The target is a peptidoglycan binding-like domain-containing protein from Hyphomicrobiales.

Target sequence, which may be one domain of the full protein: MTEPDSWGSGATSAAGTKTPQGATLVSRAQTLLNKLGYDVGVPDGLAGEKTRTGVKRFQERNGLAQTGEVTIPLVTQLEALAS

Starting binder, a 77-residue minibinder: MSKKETADYFEEGVSYLENLLAKLSPKLRKEFKKKLEKIAKDFKKEAAKPDDDTTKLEKILDALIDLNVDAVKAIAS

Folding the sequences together gives this model.
């Protein structure tokens, strides 16, 4: 008999289930920076000095302007490299 | 983030994606544009709501970032 749906069959793995308050662009960048070895502390969504420094280090090593700013191109590049 | 900041990032992401799409085949560009249009429609709809909760807007922004990543990977393939 067709049973109810197969729950947890699985494609429920949300690798991006980092759903802290404000799963923001900044917290996503912080998570990825940490994954790539640029220790920026807790991904709290707040672009403090550790985050700015980590972004600048990433930008320097990747030949980008060292703005220290979290931008869409930055997060896109981080995500592509971390995958 | 505020609604304004989220919207500013969203517009930045749309602009960046459109630049990436110029590097793709016409077929892939069309497919990405269709996905972009849906994401942008959802963002506009949610942004028009009167409340200040940005949680759903930020999720839609995340979807736009994911689409940008897909485009980067498609260029590299």
């Amino acid at each position: 008999m067709t049973e109810p749906d197969s729950w947890g069959s699985g494609a429920t793995s949300a690798a991006g289930t980092k759903t802290p308050q404000g799963a923001t662009l900044v917290s996503r960048a912080q998570t990825l920076l940490n994954k790539l070895g640029y220790d920026v502390g807790v991904p709290d969504g707040l672009a403090g000095e550790k985050t700015r420094t980590g972004v600048k280090r990433f930008q320097e090593r990747n030949g980008l302007a060292q703005t220290g700013e979290v931008t869409i191109p930055l997060v896109t590049q981080l995500e592509a490299l971390a995958s | 983030m505020s609604k304004k900041e989220t919207a500013d990032y969203f517009e930045e992401g749309v602009s960046y994606l459109e630049n990436l799409l110029a590097k793709l085949s016409p077929k892939l560009r069309k497919e990405f544009k269709k996905k972009l249009e849906k994401i942008a429609k959802d963002f506009k709809k949610e942004a028009a709501k009167p409340d200040d909760d940005t949680t759903k807007l930020e999720k839609i922004l995340d979807a736009l970032i994911d689409l940008n990543v897909d485009a980067v990977k498609a260029i590299a393939s």

Everything below is computed, not measured: the structures are models, and the rankings reflect how favorably a model rated each interface.

The first variant carried a single mutation, E to D at position 12, in the binder's first helix. It ranked lower than the starting design, so the template stayed as it was. In the template, E12 lay against target I72 and P73 and hydrogen-bonded to the backbone of I72. D12 kept only a glancing contact with P73. Aspartate has the same charge as glutamate but is one carbon shorter, so the likely reason is lost reach. The binder's M1 and Y9 also lost their contacts with target T24 and I72, while L64 gained one with I72.

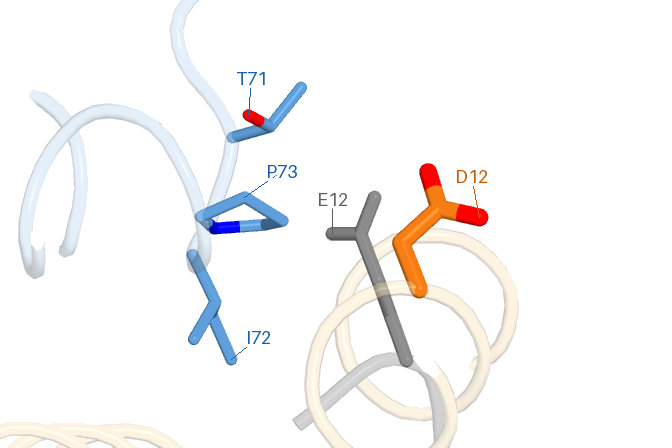
E to D at position 12, with the old side chain in gray, the new one in orange and target residues T71, I72 and P73 in blue. Only one of the repeated predictions is pictured each time, with dashes for its possible hydrogen bonds; the text counts only contacts that most of the models share.

The second variant combined K to R at position 41, D to L at position 62 and I to V at position 65. Computed binding went up, and this triple mutant became the template. R41, on helix 2, touched nothing on the target, just like K41. On helix 3, D62 had formed a salt bridge with target R28; L62 instead rested on T24, L25 and R28. V65 kept I72 and V75 but gave up L25 and R28. A plausible reason is that L62 covered the greasy surface of L25 while D66 still paired with R28, though the three mutations were never separated. The E12 hydrogen bond disappeared here too, so losing it did not rule out a better ranking.

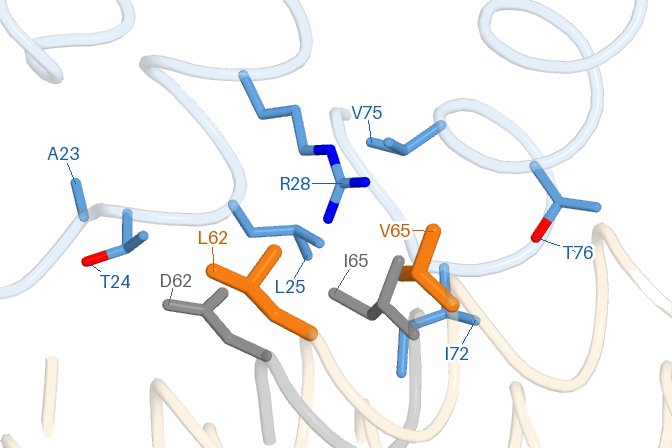
I to V at position 65 and D to L at position 62, beside target residues A23, T24, L25, R28, I72, V75 and T76.

Next came E to Y at position 58, L to M at position 61 and L to F at position 62, all on helix 3. This variant ranked lower, and the template was kept. F62 still covered T24, L25 and R28 and added A23, while M61 held I72 and picked up L25. Y58 lost the slight contact E58 had made with A23 and T24. The whole binder also shifted on the target, so the contact list doesn't show which mutation did the damage.

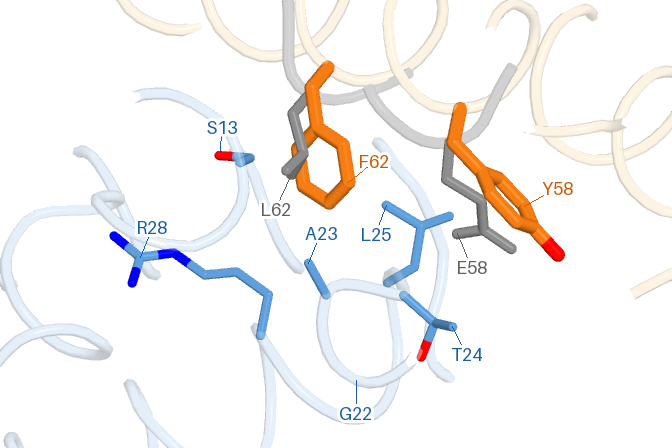
L to F at position 62 and E to Y at position 58, near target residues S13, G22, A23, T24, L25 and R28.

The fourth variant paired Y to W at position 9 with D to Y at position 66. It ranked far lower, and the template held. W9 actually made more contact than Y9 had, reaching L25, V70, T71 and I72. At position 66, however, the salt bridge to target R28 was gone, and Y66 sat against E79 instead. Losing that charge pair is the likelier cause, but with both mutations present it remains an inference.

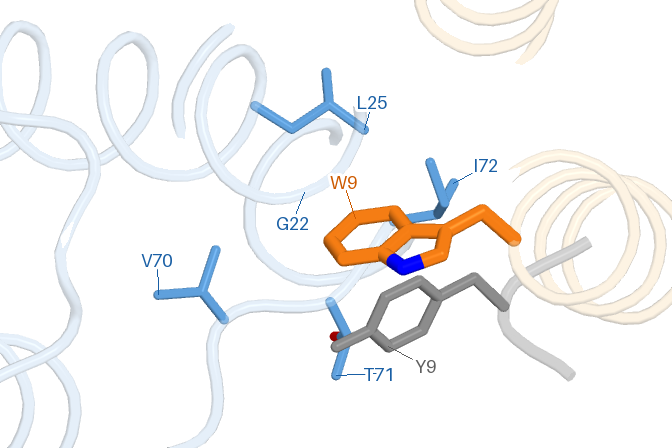
Y to W at position 9, close to target residues G22, L25, V70, T71 and I72.

Then Y to F at position 9, L to H at position 62 and V to A at position 65 were tried together. Computed binding went down, and the template was unchanged. F9 gained firm contact with L25 and V70. H62 hydrogen-bonded to R28 and to the backbone of A23, and it stayed against L25 and R28 but left T24. A65 kept only faint contacts where V65 had sat firmly on I72 and V75. The small alanine probably filled that spot poorly, though H62 may have contributed as well.

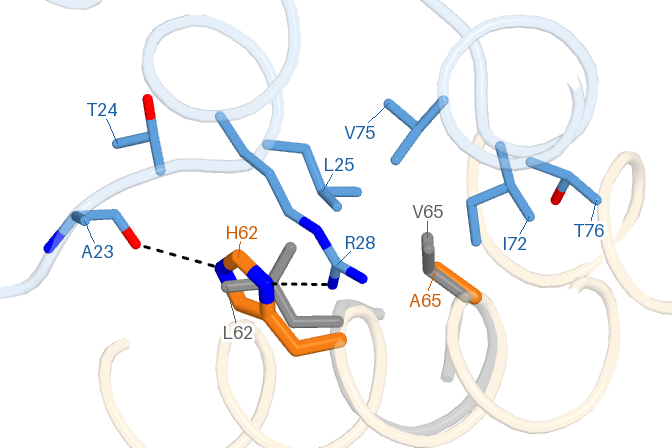
L to H at position 62 and V to A at position 65, facing target residues A23, T24, L25, R28, I72, V75 and T76.

The sixth variant tested L to Y at position 62 alone. Its predicted rank was essentially level with the template's, so the template was not replaced. Y62 hydrogen-bonded to the backbones of A23 and T24 and stayed on L25, but no longer covered R28. Elsewhere, Y9 and E12 regained hydrogen bonds to the backbones of V70 and I72, while V65 let go of I72 and V75 and L64 let go of I72. The gains and losses may simply have offset each other.

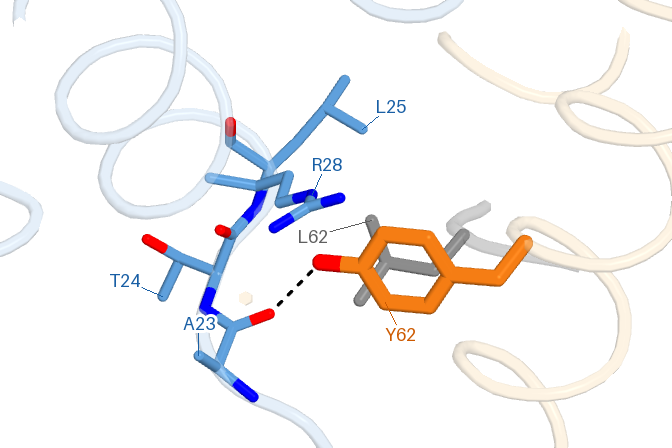
L to Y at position 62, with target residues A23, T24, L25 and R28.

The seventh variant brought back E to D at position 12, now on the template with L62 and V65. This time it was expected to help, and it became the new template. In this setting E12 had no hydrogen bond to lose; it only touched T71 and P73, and D12 kept P73. That may be why the shorter side chain no longer carried a cost, although the contacts don't explain why it ranked higher. The same mutation went opposite ways on two backgrounds, a good reminder that a mutation's effect belongs to its context.

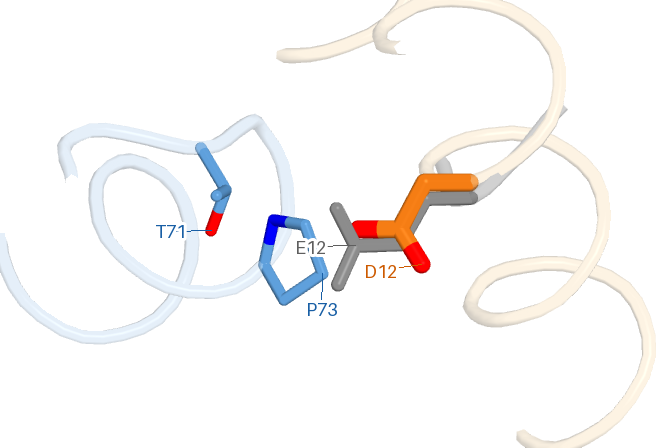
E to D at position 12 on the newer template, beside target residues T71 and P73.

K to R at position 34, on helix 2, was tested by itself next. It made no real difference to the computed ranking, and the template stayed. Neither side chain reached the target, and the positive charge was preserved, so a flat result is unsurprising.

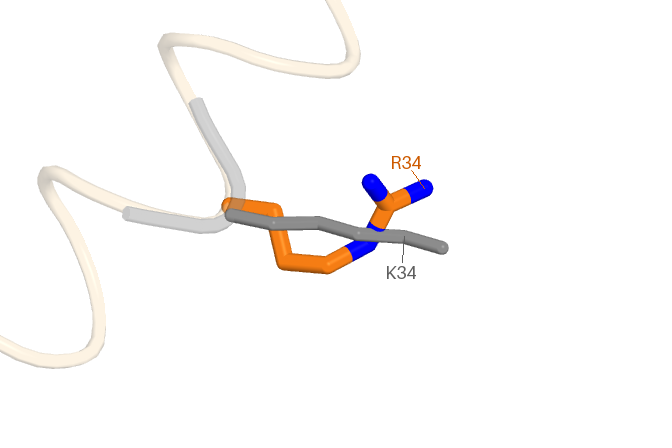
K to R at position 34, where no target residue is close enough to be drawn.

The ninth variant was another single mutation, L to V at position 62. It ranked far lower, and the template was retained. L62 had covered A23, T24, L25 and R28; V62 kept only A23 and T24. Valine is just as greasy but shorter, so the probable cause is reach: it no longer covered L25 and R28. With no other mutation present, this is the cleanest evidence in the series on position 62.

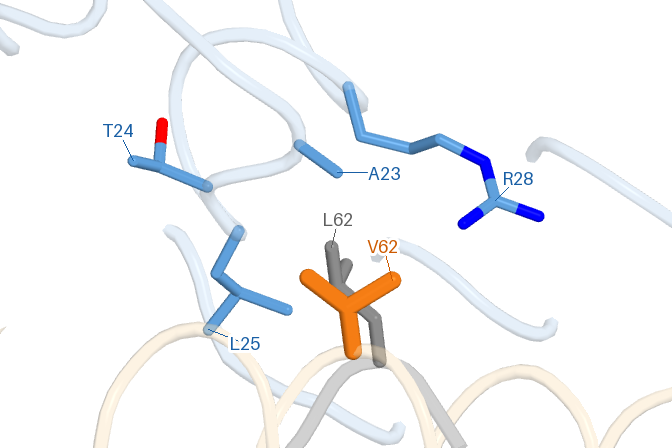
L to V at position 62, near target residues A23, T24, L25 and R28.

After that, Y to F at position 16 was combined with A to P at position 22 and L to A at position 57. The variant ranked lower, leaving the template in place. F16 stayed against P73 and T76 but lost the hydrogen bond Y16 had made to target Q77, and D12 lost P73. Positions 22 and 57 touched nothing on the target before or after. Proline often disturbs a helix, and A22 is in helix 1, so the harm could have come from the binder's own fold.

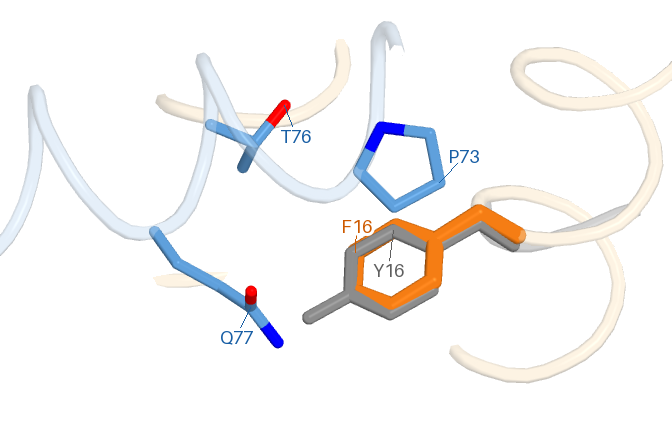
Y to F at position 16, in the variant that also carried A22P and L57A, with target residues P73, T76 and Q77.

The eleventh variant reused Y to F at position 16, this time with P to A at position 26 and D to L at position 52. It came out about even with the template, which was kept. The hydrogen bond to Q77 and the D12 contact with P73 were lost again, while E58 gained a hydrogen bond to the backbone of L25. Positions 26 and 52 were clear of the target. So losing the tyrosine's hydroxyl need not lower the ranking, at least when other changes can compensate, and suspicion in the previous variant shifts toward its two partner mutations.

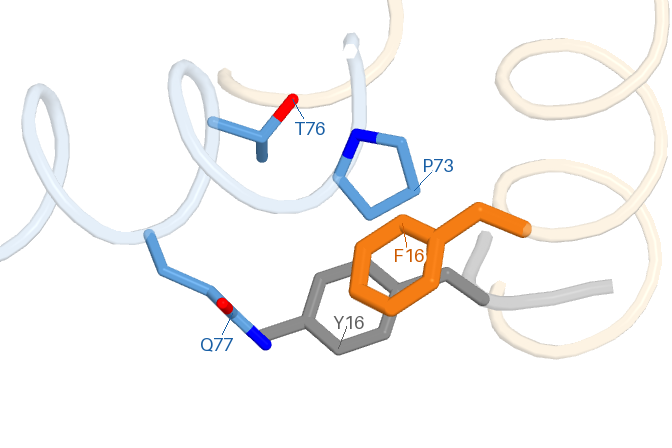
Y to F at position 16, in the variant that also carried P26A and D52L, with target residues P73, T76 and Q77.

Next, K to R at position 44 was joined by L to N at position 62 and V to I at position 65. Computed binding went down sharply, and the template stood. R44 was away from the target, as K44 had been. I65 kept I72 and V75 and added R28. N62 hydrogen-bonded to R28 and to the backbone of A23, but the broad leucine contact with T24 and L25 was gone. Swapping greasy contact for polar bonds was probably a poor trade there.

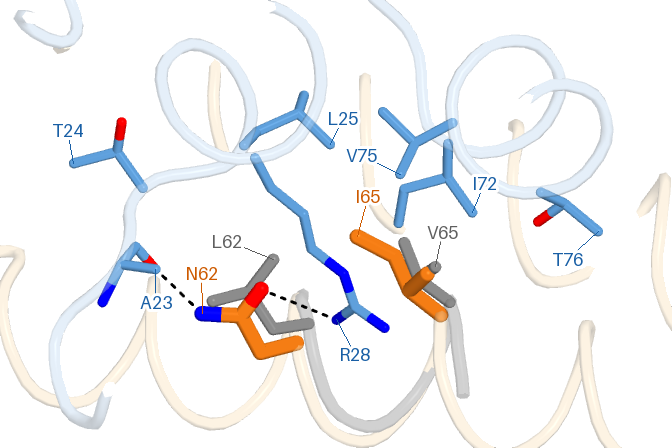
V to I at position 65 and L to N at position 62, around target residues A23, T24, L25, R28, I72, V75 and T76.

The thirteenth variant held Y to L at position 9 and K to R at position 73. It ranked higher and became the template. L9 kept the contact with L25 and added T71, while R73, near the end of helix 3, hydrogen-bonded to target S83, which K73 had only grazed. Leucine suits a greasy neighbor such as L25, but the two mutations arrived together, so neither can claim the gain.

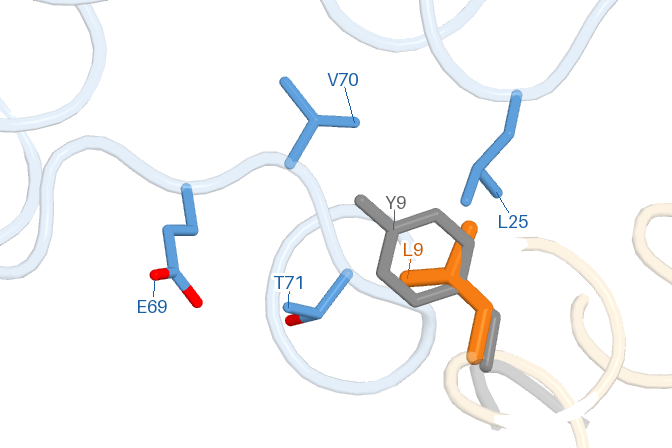
Y to L at position 9, beside target residues L25, E69, V70 and T71.

Then came D to F at position 12, L to F at position 62 and V to Q at position 69. The variant ranked far lower, and the template was kept. The model could not place this binder reliably, so its contacts explain nothing. What was at stake is clearer: D12 had touched P73, L62 had covered A23 through R28, and V69 had sat on T76 and E79.

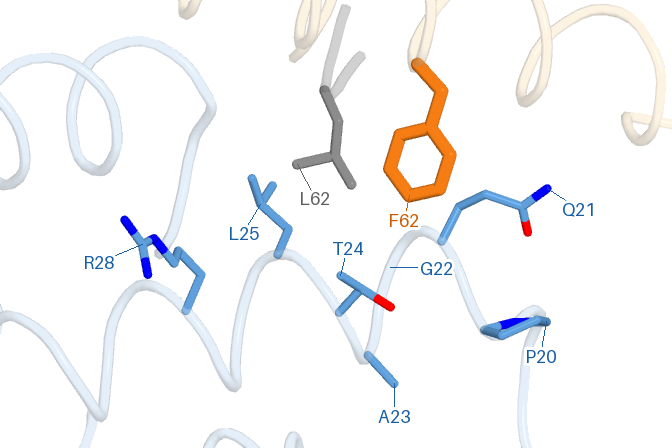
L to F at position 62, with target residues P20, Q21, G22, A23, T24, L25 and R28.

The fifteenth variant combined Y to W at position 16, V to I at position 65 and N to R at position 68. It also ranked far lower, and the template did not change. Again the predicted placement was too uncertain to interpret. In the template, Y16 touched P73 and T76 and bonded to Q77, V65 covered I72 and V75, and N68 sat on T76. Larger side chains at all three positions may have crowded this surface.

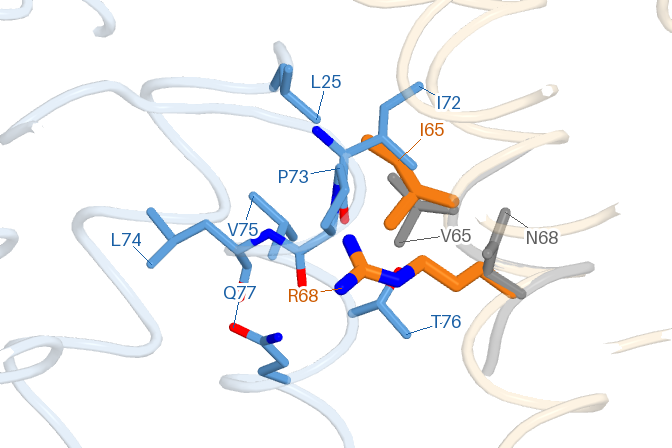
V to I at position 65 and N to R at position 68, with the variant laid onto the earlier design's pose and target residues L25, I72, P73, L74, V75, T76 and Q77 drawn.

G to A at position 13 and E to I at position 58 followed as a pair. Predicted binding fell a long way, and the template remained. A13 gained contact with I72, but I58 moved from T24 to Q21 as the binder shifted. L9 lost T71, D12 lost P73 and L61 lost I72, while D66 ended up near target E79. Two negative charges side by side repel, which may be part of the cost.

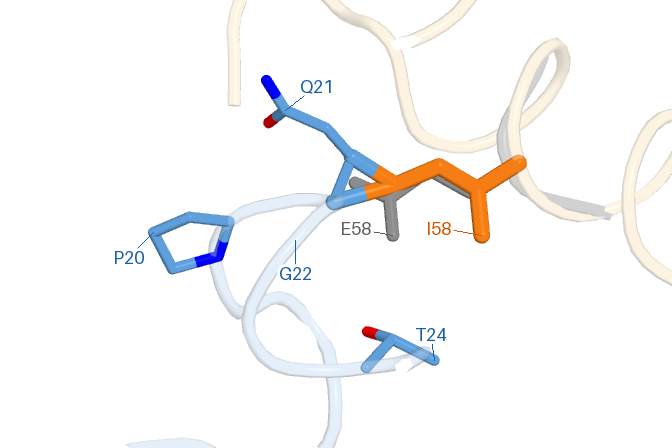
E to I at position 58, with the old binder laid onto the new pose and target residues P20, Q21, G22 and T24 drawn.

The last variant carried L to D at position 9, L to M at position 64 and N to Y at position 68. It ranked far lower, so the template stood. No trustworthy placement emerged here either. L9 had rested on L25 and T71, and a charged aspartate is a poor match for a greasy residue like L25, though the other two mutations could also have hurt.

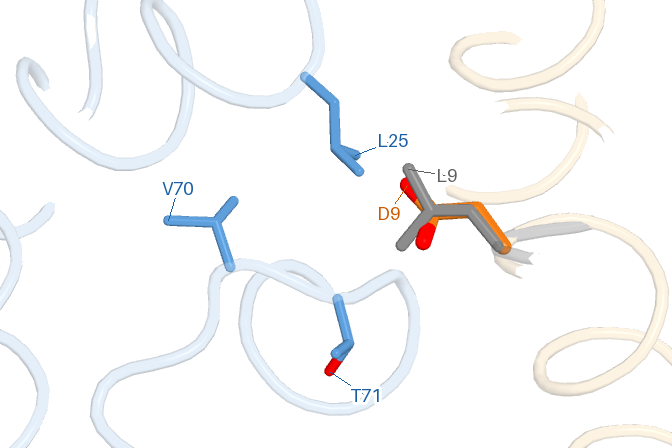
L to D at position 9, with the variant laid onto the earlier design's pose and target residues L25, V70 and T71 drawn.

That leaves the thirteenth variant as the overall best, predicted to rank far above the starting design. It differs by Y9L, E12D, K41R, D62L, I65V and K73R.

Final sequence: MSKKETADLFEDGVSYLENLLAKLSPKLRKEFKKKLEKIARDFKKEAAKPDDDTTKLEKILLALVDLNVDAVRAIAS

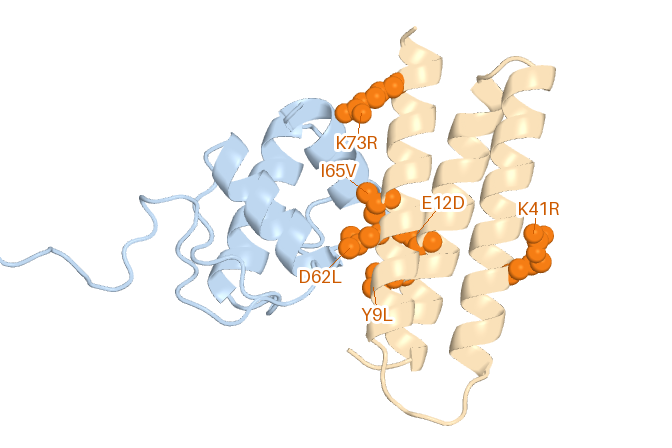
The whole final complex, with the target in pale blue, the binder in pale orange and the side chains that differ from the start shown as orange spheres.

What the predictions favor for this target is a greasy strip flanked by a few well-placed polar groups. Position 62 matters most clearly: leucine covers A23, T24, L25 and R28, tyrosine can match it, and valine is too short. Histidine, asparagine and phenylalanine appeared only in losing combinations. Position 65 favors a mid-sized greasy side chain on I72 and V75; valine is the safest choice, with alanine and isoleucine both doubtful. Position 9 seems to suit leucine against L25 and T71, and L61 and L64 add contact with I72. D66 is worth keeping for its salt bridge to R28, since the one variant without it fell far. Y16 is a sound choice on P73 and T76, though its bond to Q77 looks dispensable. At position 12, aspartate is favored only alongside the newer neighbors. N68 and V69 are best left alone on present evidence, and R73 offers a hydrogen bond to S83. Avoid shortening L62, putting a charge at position 9, or replacing several contact residues at once.